Side-chain preferences of an antibody Fv against a bacterial DUF1902 protein

The surface that the binder covers on this bacterial DUF1902 domain-containing protein has two parts. One is a patch of strands and loops where acidic side chains lie among hydrophobic ones, and the other is a helical face that mixes charged and nonpolar residues. All structures and outcomes described here are computed, and none has been measured in the laboratory.

The target sequence is: MLIGKELHIDVFWDEEACVWVATSEDVPGLVTEADTQEDLMKKLRVMLPELLELNGVHIGREIPIEVSSKRKELLHLALAC

The starting Fv is: VH: EVQLQESGPSLVKPSQTLSLTCSVTGDSITRGRRSWIRKFPGNKLEYMGYIGGKDRTHYHPSLKSRISITRDTSKNQHYLQLSSVTTEDTATYYCANNKGAYWGEGTLVTVSA VL: DIVLTQSPATLSVTPGDSVSLSCRASQSVDDFLHWYQQKSHESPRLLIKYATTLESGIPSRFSGSGSGTDFTLSINSVETEDFGMYFCQQDLLLPVTFGGGTKLEIK

This is the structural model for those sequences.
Amino acid sequence: MLIGKELHIDVFWDEEACVWVATSEDVPGLVTEADTQEDLMKKLRVMLPELLELNGVHIGREIPIEVSSKRKELLHLALAC
Amino acid sequence: EVQLQESGPSLVKPSQTLSLTCSVTGDSITRGRRSWIRKFPGNKLEYMGYIGGKDRTHYHPSLKSRISITRDTSKNQHYLQLSSVTTEDTATYYCANNKGAYWGEGTLVTVSA
Amino acid sequence: DIVLTQSPATLSVTPGDSVSLSCRASQSVDDFLHWYQQKSHESPRLLIKYATTLESGIPSRFSGSGSGTDFTLSINSVETEDFGMYFCQQDLLLPVTFGGGTKLEIK
Repeated sequence: MLIGKELHIDVFWDEEACVWVATSEDVPGLVTEADTQEDLMKKLRVMLPELLELNGVHIGREIPIEVSSKRKELLHLALAC
Repeated sequence: EVQLQESGPSLVKPSQTLSLTCSVTGDSITRGRRSWIRKFPGNKLEYMGYIGGKDRTHYHPSLKSRISITRDTSKNQHYLQLSSVTTEDTATYYCANNKGAYWGEGTLVTVSA
Repeated sequence: DIVLTQSPATLSVTPGDSVSLSCRASQSVDDFLHWYQQKSHESPRLLIKYATTLESGIPSRFSGSGSGTDFTLSINSVETEDFGMYFCQQDLLLPVTFGGGTKLEIK
């Protein structure tokens, strides 16, 4: 159960929508977005306790989280000649 | 310049489906989320929901069973469908961009027998 | 749902007065609080984003302050074009919610 105590949050850049998106398989109902990762973390800090309480998870004074961020983009190179 | 324009019927009968179109010029609807908001008589605003990248949607919980927001990127349009309407759905309907900086002109929809 | 309570419901003022409009949230929304103006027969217009940041093109007589649960929109020296409805909106938590509005009217 020690592995299941840490919440894993997946964060990725949605290039089409130009926002950072957060989801998690560990936190049912978590889907949110923000313009910057900083704003996203502000939202997560409020949303996570509320969603855990709604899902019936008893939380102590601290809950460890791991946030993994991923961004894919095309780098345009000036190599064509 | 970004412009949004709502279109659709101004009168709908109870139990029917309200269908509105937001036509966007000067911006791609794939940028950010595209929202529908309505204003009831008495100046109360309700955020109905949005469609974002990869067609992810979010809907107000009170509307979840009867609302659908979709888009057609080839026409640069997004759509609202609200089923099983009642007189309580009489409102001015607006479409807006992801940051709320650009709103359509609004269209009044009256639900009346 | 986060409830935003705006006060007063109506403010009657003379052009040139300075006013403050209050928005109180039922729980902390951090700085995810935005202000809109809506004049008669017009669409809402974004004034202030993230509690304090003036939207491009908005006159500097408008300003926002506060964080958490207590927010204020201030208008320094009200002009005749400023009369209308003012709404606060939060987007920290879903559903996105609006306040009930403050009507700014000429005395």

Residues are numbered sequentially along each chain, not by an antibody scheme. Binder residues carry VH or VL, and all others belong to the target. Each design is made from, and compared with, the best so far, called the current lead. At first this is the starting Fv, which cannot be placed on the target with confidence.

The first design, VL Q27D + VL D91E + VL L93G, is predicted to leave binding about the same. These swaps in CDR-L1 and CDR-L3 still yield no reliable pose, so there are no contacts to interpret, and the starting Fv remains the current lead.

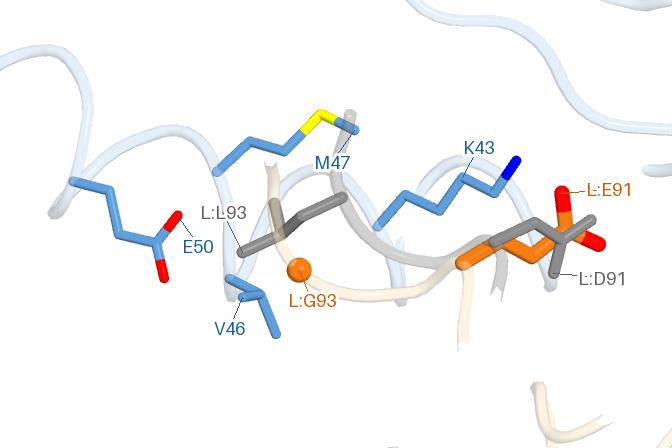
VL L93G and VL D91E are shown near target K43, V46, M47 and E50, with old side chains gray, new ones orange and target residues blue. Only one of the repeated predictions is pictured each time, with dashes for its possible hydrogen bonds; only those that persist from model to model count as bonds in the text.

VH R33Q + VL L92I is predicted to strengthen binding and becomes the current lead. A defined pose emerges, in which VH Q33 of CDR-H1 hydrogen-bonds to the strand residue E33, while VL I92 of CDR-L3 rests against helical K43 and V46. A compact amide can donate to a carboxylate, and a branched hydrocarbon suits valine and the stem of lysine, but neither swap can be credited alone.

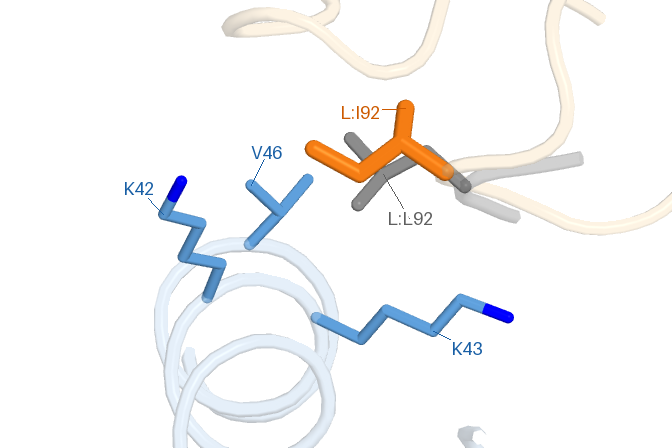
VL L92I is shown with target K42, K43 and V46.

VL F32V is predicted to weaken binding and is dropped. In the current lead, this CDR-L1 phenylalanine lies across D39, K42 and K43, whereas with valine the pose becomes uncertain. The broad ring probably covers a stretch of helix that a small branched side chain cannot span.

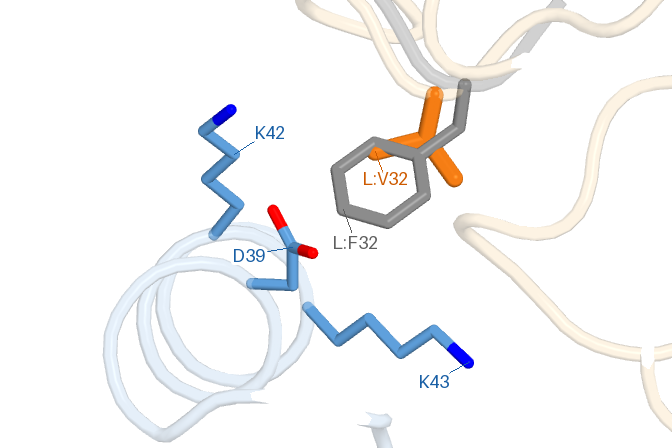
VL F32V is shown with target D39, K42 and K43.

The pair VH R31D + VL I92L is predicted to weaken binding, and neither swap is kept. Beforehand, VH R31 of CDR-H1 grazes E16 and A17 while VL I92 sits against K43 and V46; afterward, no dependable pose remains. Aspartate may be repelled by E16, or leucine may fit the helix less well, and this design cannot separate the two.

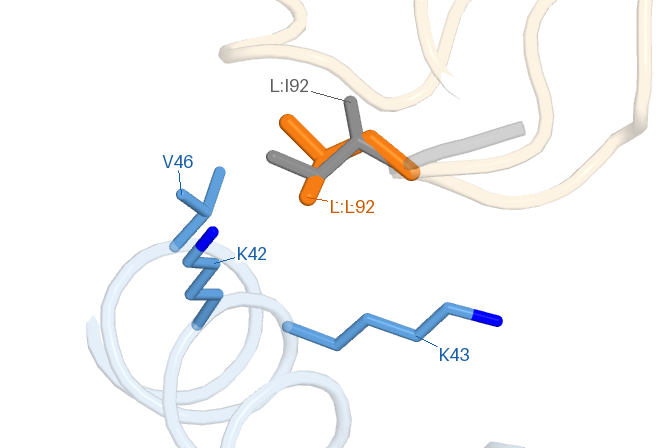
VL I92L is shown with target K42, K43 and V46.

VH T57I is predicted to strengthen binding and is carried forward. Neither threonine nor isoleucine at this CDR-H2 position makes a consistent contact with the target, so the contacts do not explain the gain.

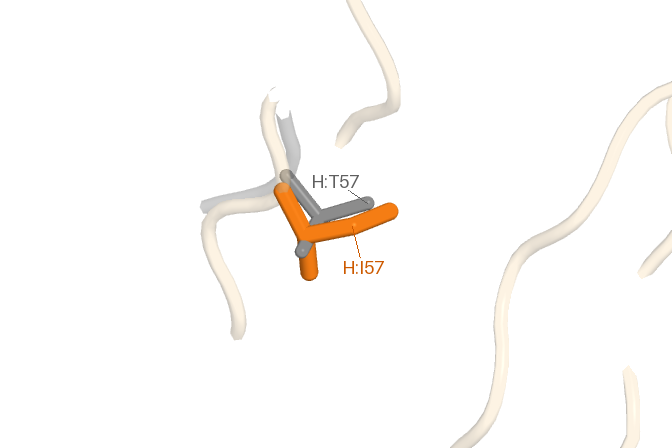
VH T57I is shown with no target residue near enough to draw.

VH R31N + VL D31E is predicted to weaken binding greatly, leaving the current lead in place. VH N31 still brushes E16 and A17, losing only the arginine's faint contact with C81, and VL E31 in CDR-L1 keeps the aspartate's salt bridge to K42. Such small differences do not account for so large a loss.

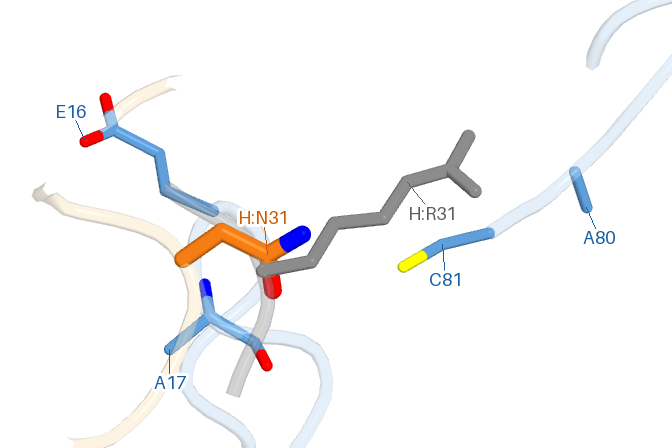
VH R31N is shown with target E16, A17, A80 and C81.

With VH K54R, predicted binding is essentially unchanged, and the swap is not adopted. The CDR-H2 lysine only skims F12, D14 and E16, whereas arginine lies against F12 and D14 and forms salt bridges with D14 and E15. Added contacts need not bring a gain, perhaps because exposed charges give up favorable interactions with water in order to pair.

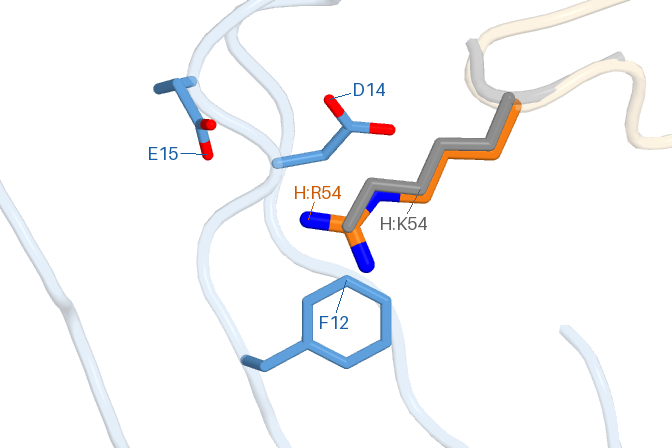
VH K54R is shown with target F12, D14 and E15.

VH G32S is predicted to weaken binding, so glycine stays. The backbone of this CDR-H1 glycine hydrogen-bonds to the backbone of A17 in a target loop, while serine makes only glancing contact there. A side chain probably obstructs the close approach, or disfavors the backbone shape, that the bond requires.

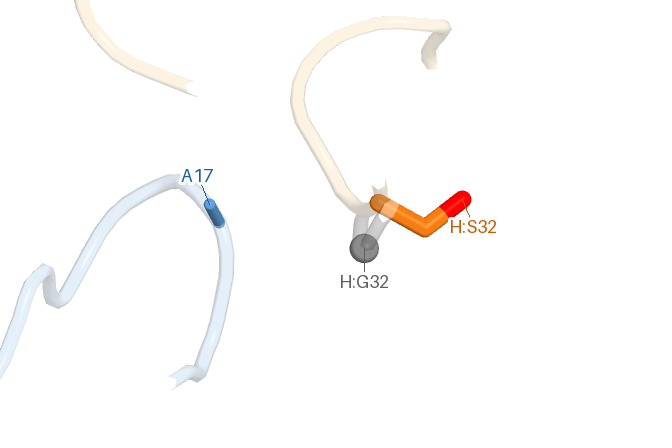
VH G32S is shown with target A17.

In CDR-H2, VH G52S is predicted to strengthen binding and joins the current lead. Glycine has no lasting target contact here, but serine hydrogen-bonds to E33, and elsewhere VL D30 gains a salt bridge to K42. The small hydroxyl appears to supply a useful donor to the carboxylate. The same glycine-to-serine swap thus has opposite predicted effects in two different settings.

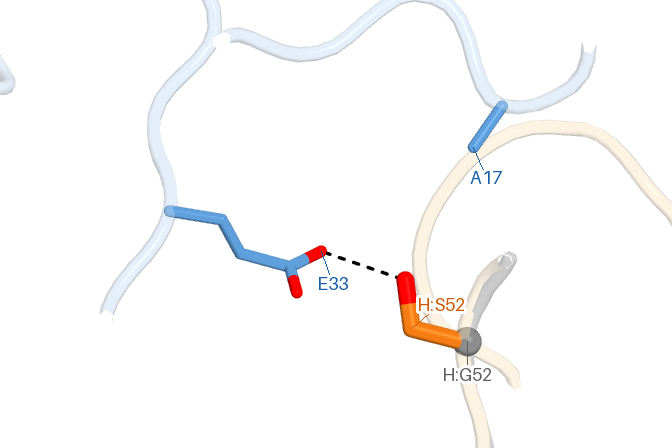
VH G52S is shown with target A17 and E33.

Together, VH K54R + VL D30V + VL L94E are predicted to strengthen binding, and all three are kept. VH R54 settles against F12, where lysine only brushed F12 and D14. VL V30 in CDR-L1 trades the aspartate's packing and salt bridge with K42 for light contact with K42 and V46, and VL position 94 in CDR-L3 has no stable contact before or after. The source of the gain is unresolved, particularly as VH K54R alone makes no clear difference in the earlier background.

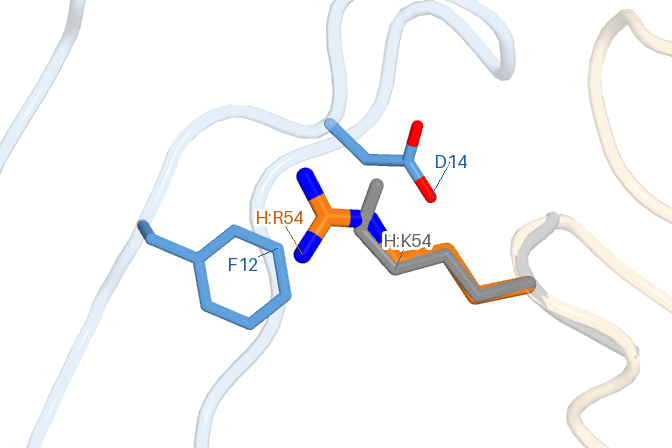
VH K54R is shown with target F12 and D14.

The charge reversal VH R54E is predicted to weaken binding and is discarded. Glutamate gives up the packing on F12 and, despite a backbone hydrogen bond to E16, brings negative charge close to D14, which probably repels it. The wider interface also shifts. VH G32 moves its backbone bond from A17 to E16, and VH T30 and VH Q33 lose their packing on E16 and E33, respectively. VL Y50 gains a hydrogen bond to D35, while VL D31 approaches the like-charged D39.

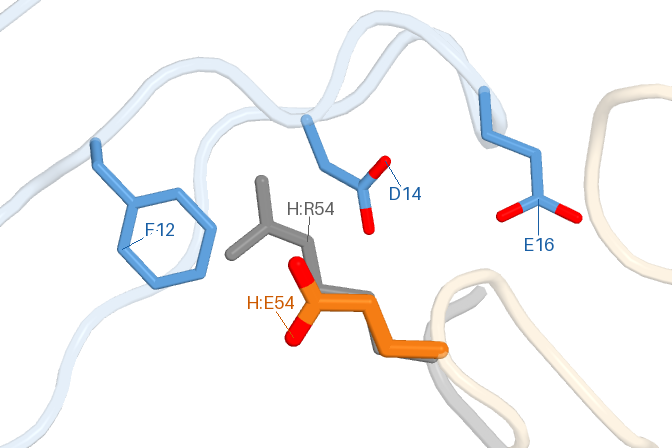
VH R54E is shown with target F12, D14 and E16.

VL Y50W is predicted to weaken binding, and the current lead keeps its tyrosine. Both rings at this CDR-L2 position make only marginal contact with D39. The larger one gains nothing, but the contacts do not reveal why it fares worse.

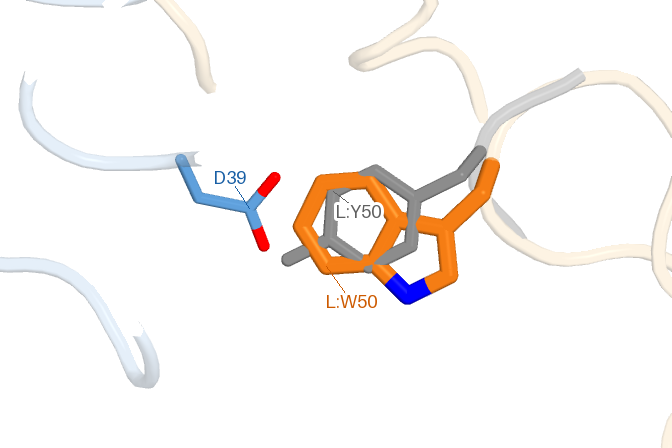
VL Y50W is shown with target D39.

VL I92Q is predicted to weaken binding sharply and is rejected. Like isoleucine, glutamine lies against K43 and V46, and it adds a hydrogen bond to the K43 backbone. VL D91 also gains a backbone hydrogen bond to K43, but VL L93 loses its packing on V46. The new bonds seemingly fail to repay the cost of placing a polar amide in a hydrophobic contact.

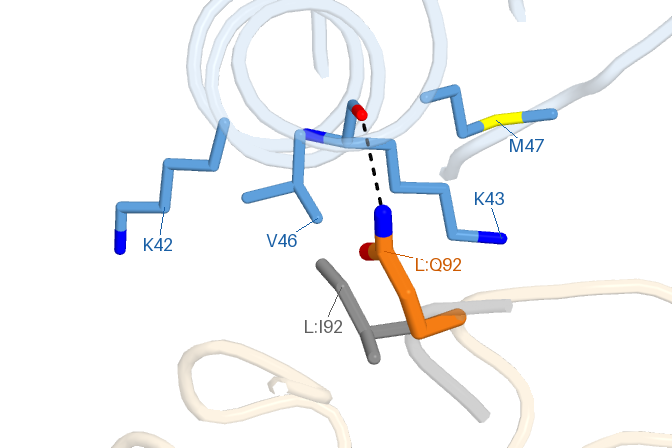
VL I92Q is shown with target K42, K43, V46 and M47.

The CDR-H2 pair VH Y50R + VH R56N is predicted to weaken binding by a wide margin and is not retained. VH position 50 just reaches E33 with either side chain. VH R56, however, forms salt bridges with D14 and E33 and leans on V21, whereas asparagine only rests against V31. Losing those bridges is a likely cause, although the new arginine at VH position 50 may contribute.

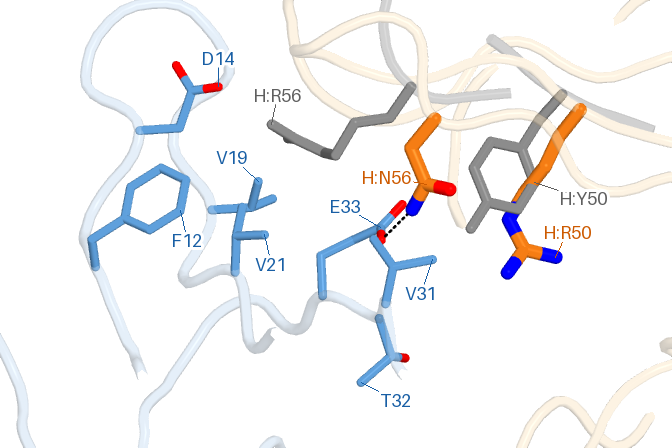
VH R56N and VH Y50R are shown with target F12, D14, V19, V21, V31, T32 and E33.

VL D31Y is predicted to weaken binding, so aspartate stays. Tyrosine hydrogen-bonds to D39 and lies against D39 and K42, but the salt bridge to K42 is gone. Charge pairing appears to be worth more here than the added surface.

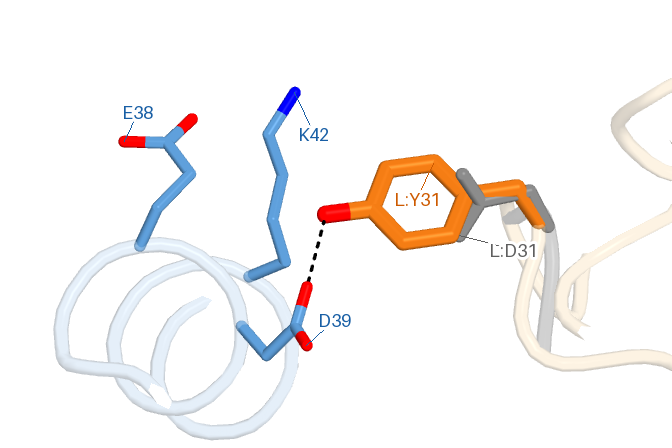
VL D31Y is shown with target E38, D39 and K42.

The best design overall is therefore VH R33Q + VH G52S + VH K54R + VH T57I + VL D30V + VL L92I + VL L94E. This combination is predicted to strengthen binding greatly relative to the start, with moderate confidence in the modelled interface.

Its sequence is: VH: EVQLQESGPSLVKPSQTLSLTCSVTGDSITRGQRSWIRKFPGNKLEYMGYISGRDRIHYHPSLKSRISITRDTSKNQHYLQLSSVTTEDTATYYCANNKGAYWGEGTLVTVSA VL: DIVLTQSPATLSVTPGDSVSLSCRASQSVVDFLHWYQQKSHESPRLLIKYATTLESGIPSRFSGSGSGTDFTLSINSVETEDFGMYFCQQDILEPVTFGGGTKLEIK

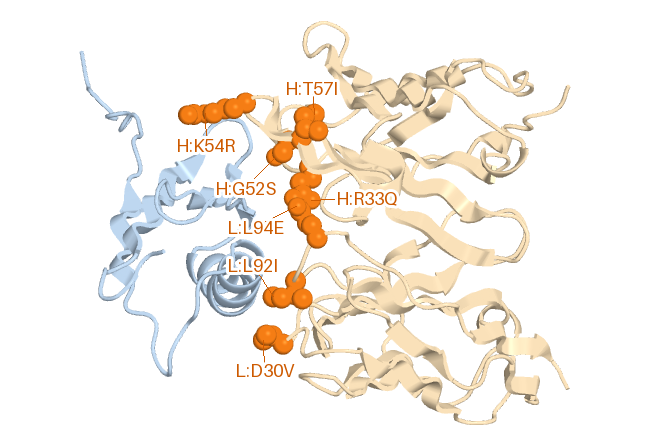
The whole final complex is shown with the target pale blue, the binder pale orange and the side chains that differ from the start as orange spheres.

On the acidic strands and loops, the predictions favor hydrogen-bond donors and well-placed positive charge from VH. VH Q33, VH S52 and VH R56 converge on E33, with VH R56 also reaching D14 and V21. VH R54 covers F12, VH T30 meets E16, and a glycine at VH position 32 allows backbone pairing with A17.

On the helix, they favor hydrophobic VL side chains with polar partners at the edges. The ring of VL F32 spans D39, K42 and K43, VL I92 covers K43 and V46, and VL L93 lies on V46, M47 and E50. VL D31 pairs with K42, and VL Q27 hydrogen-bonds to E50. VH K99 in CDR-H3 remains near the like-charged K43, a possible liability that is untested.

The predictions disfavor an acid at VH position 54, serine at VH position 32, a small side chain at VL position 32, a polar one at VL position 92, and probably the loss of the salt bridges made by VL D31 and VH R56. Across the site, they reward matching the local charge and polarity more reliably than simply adding contacts.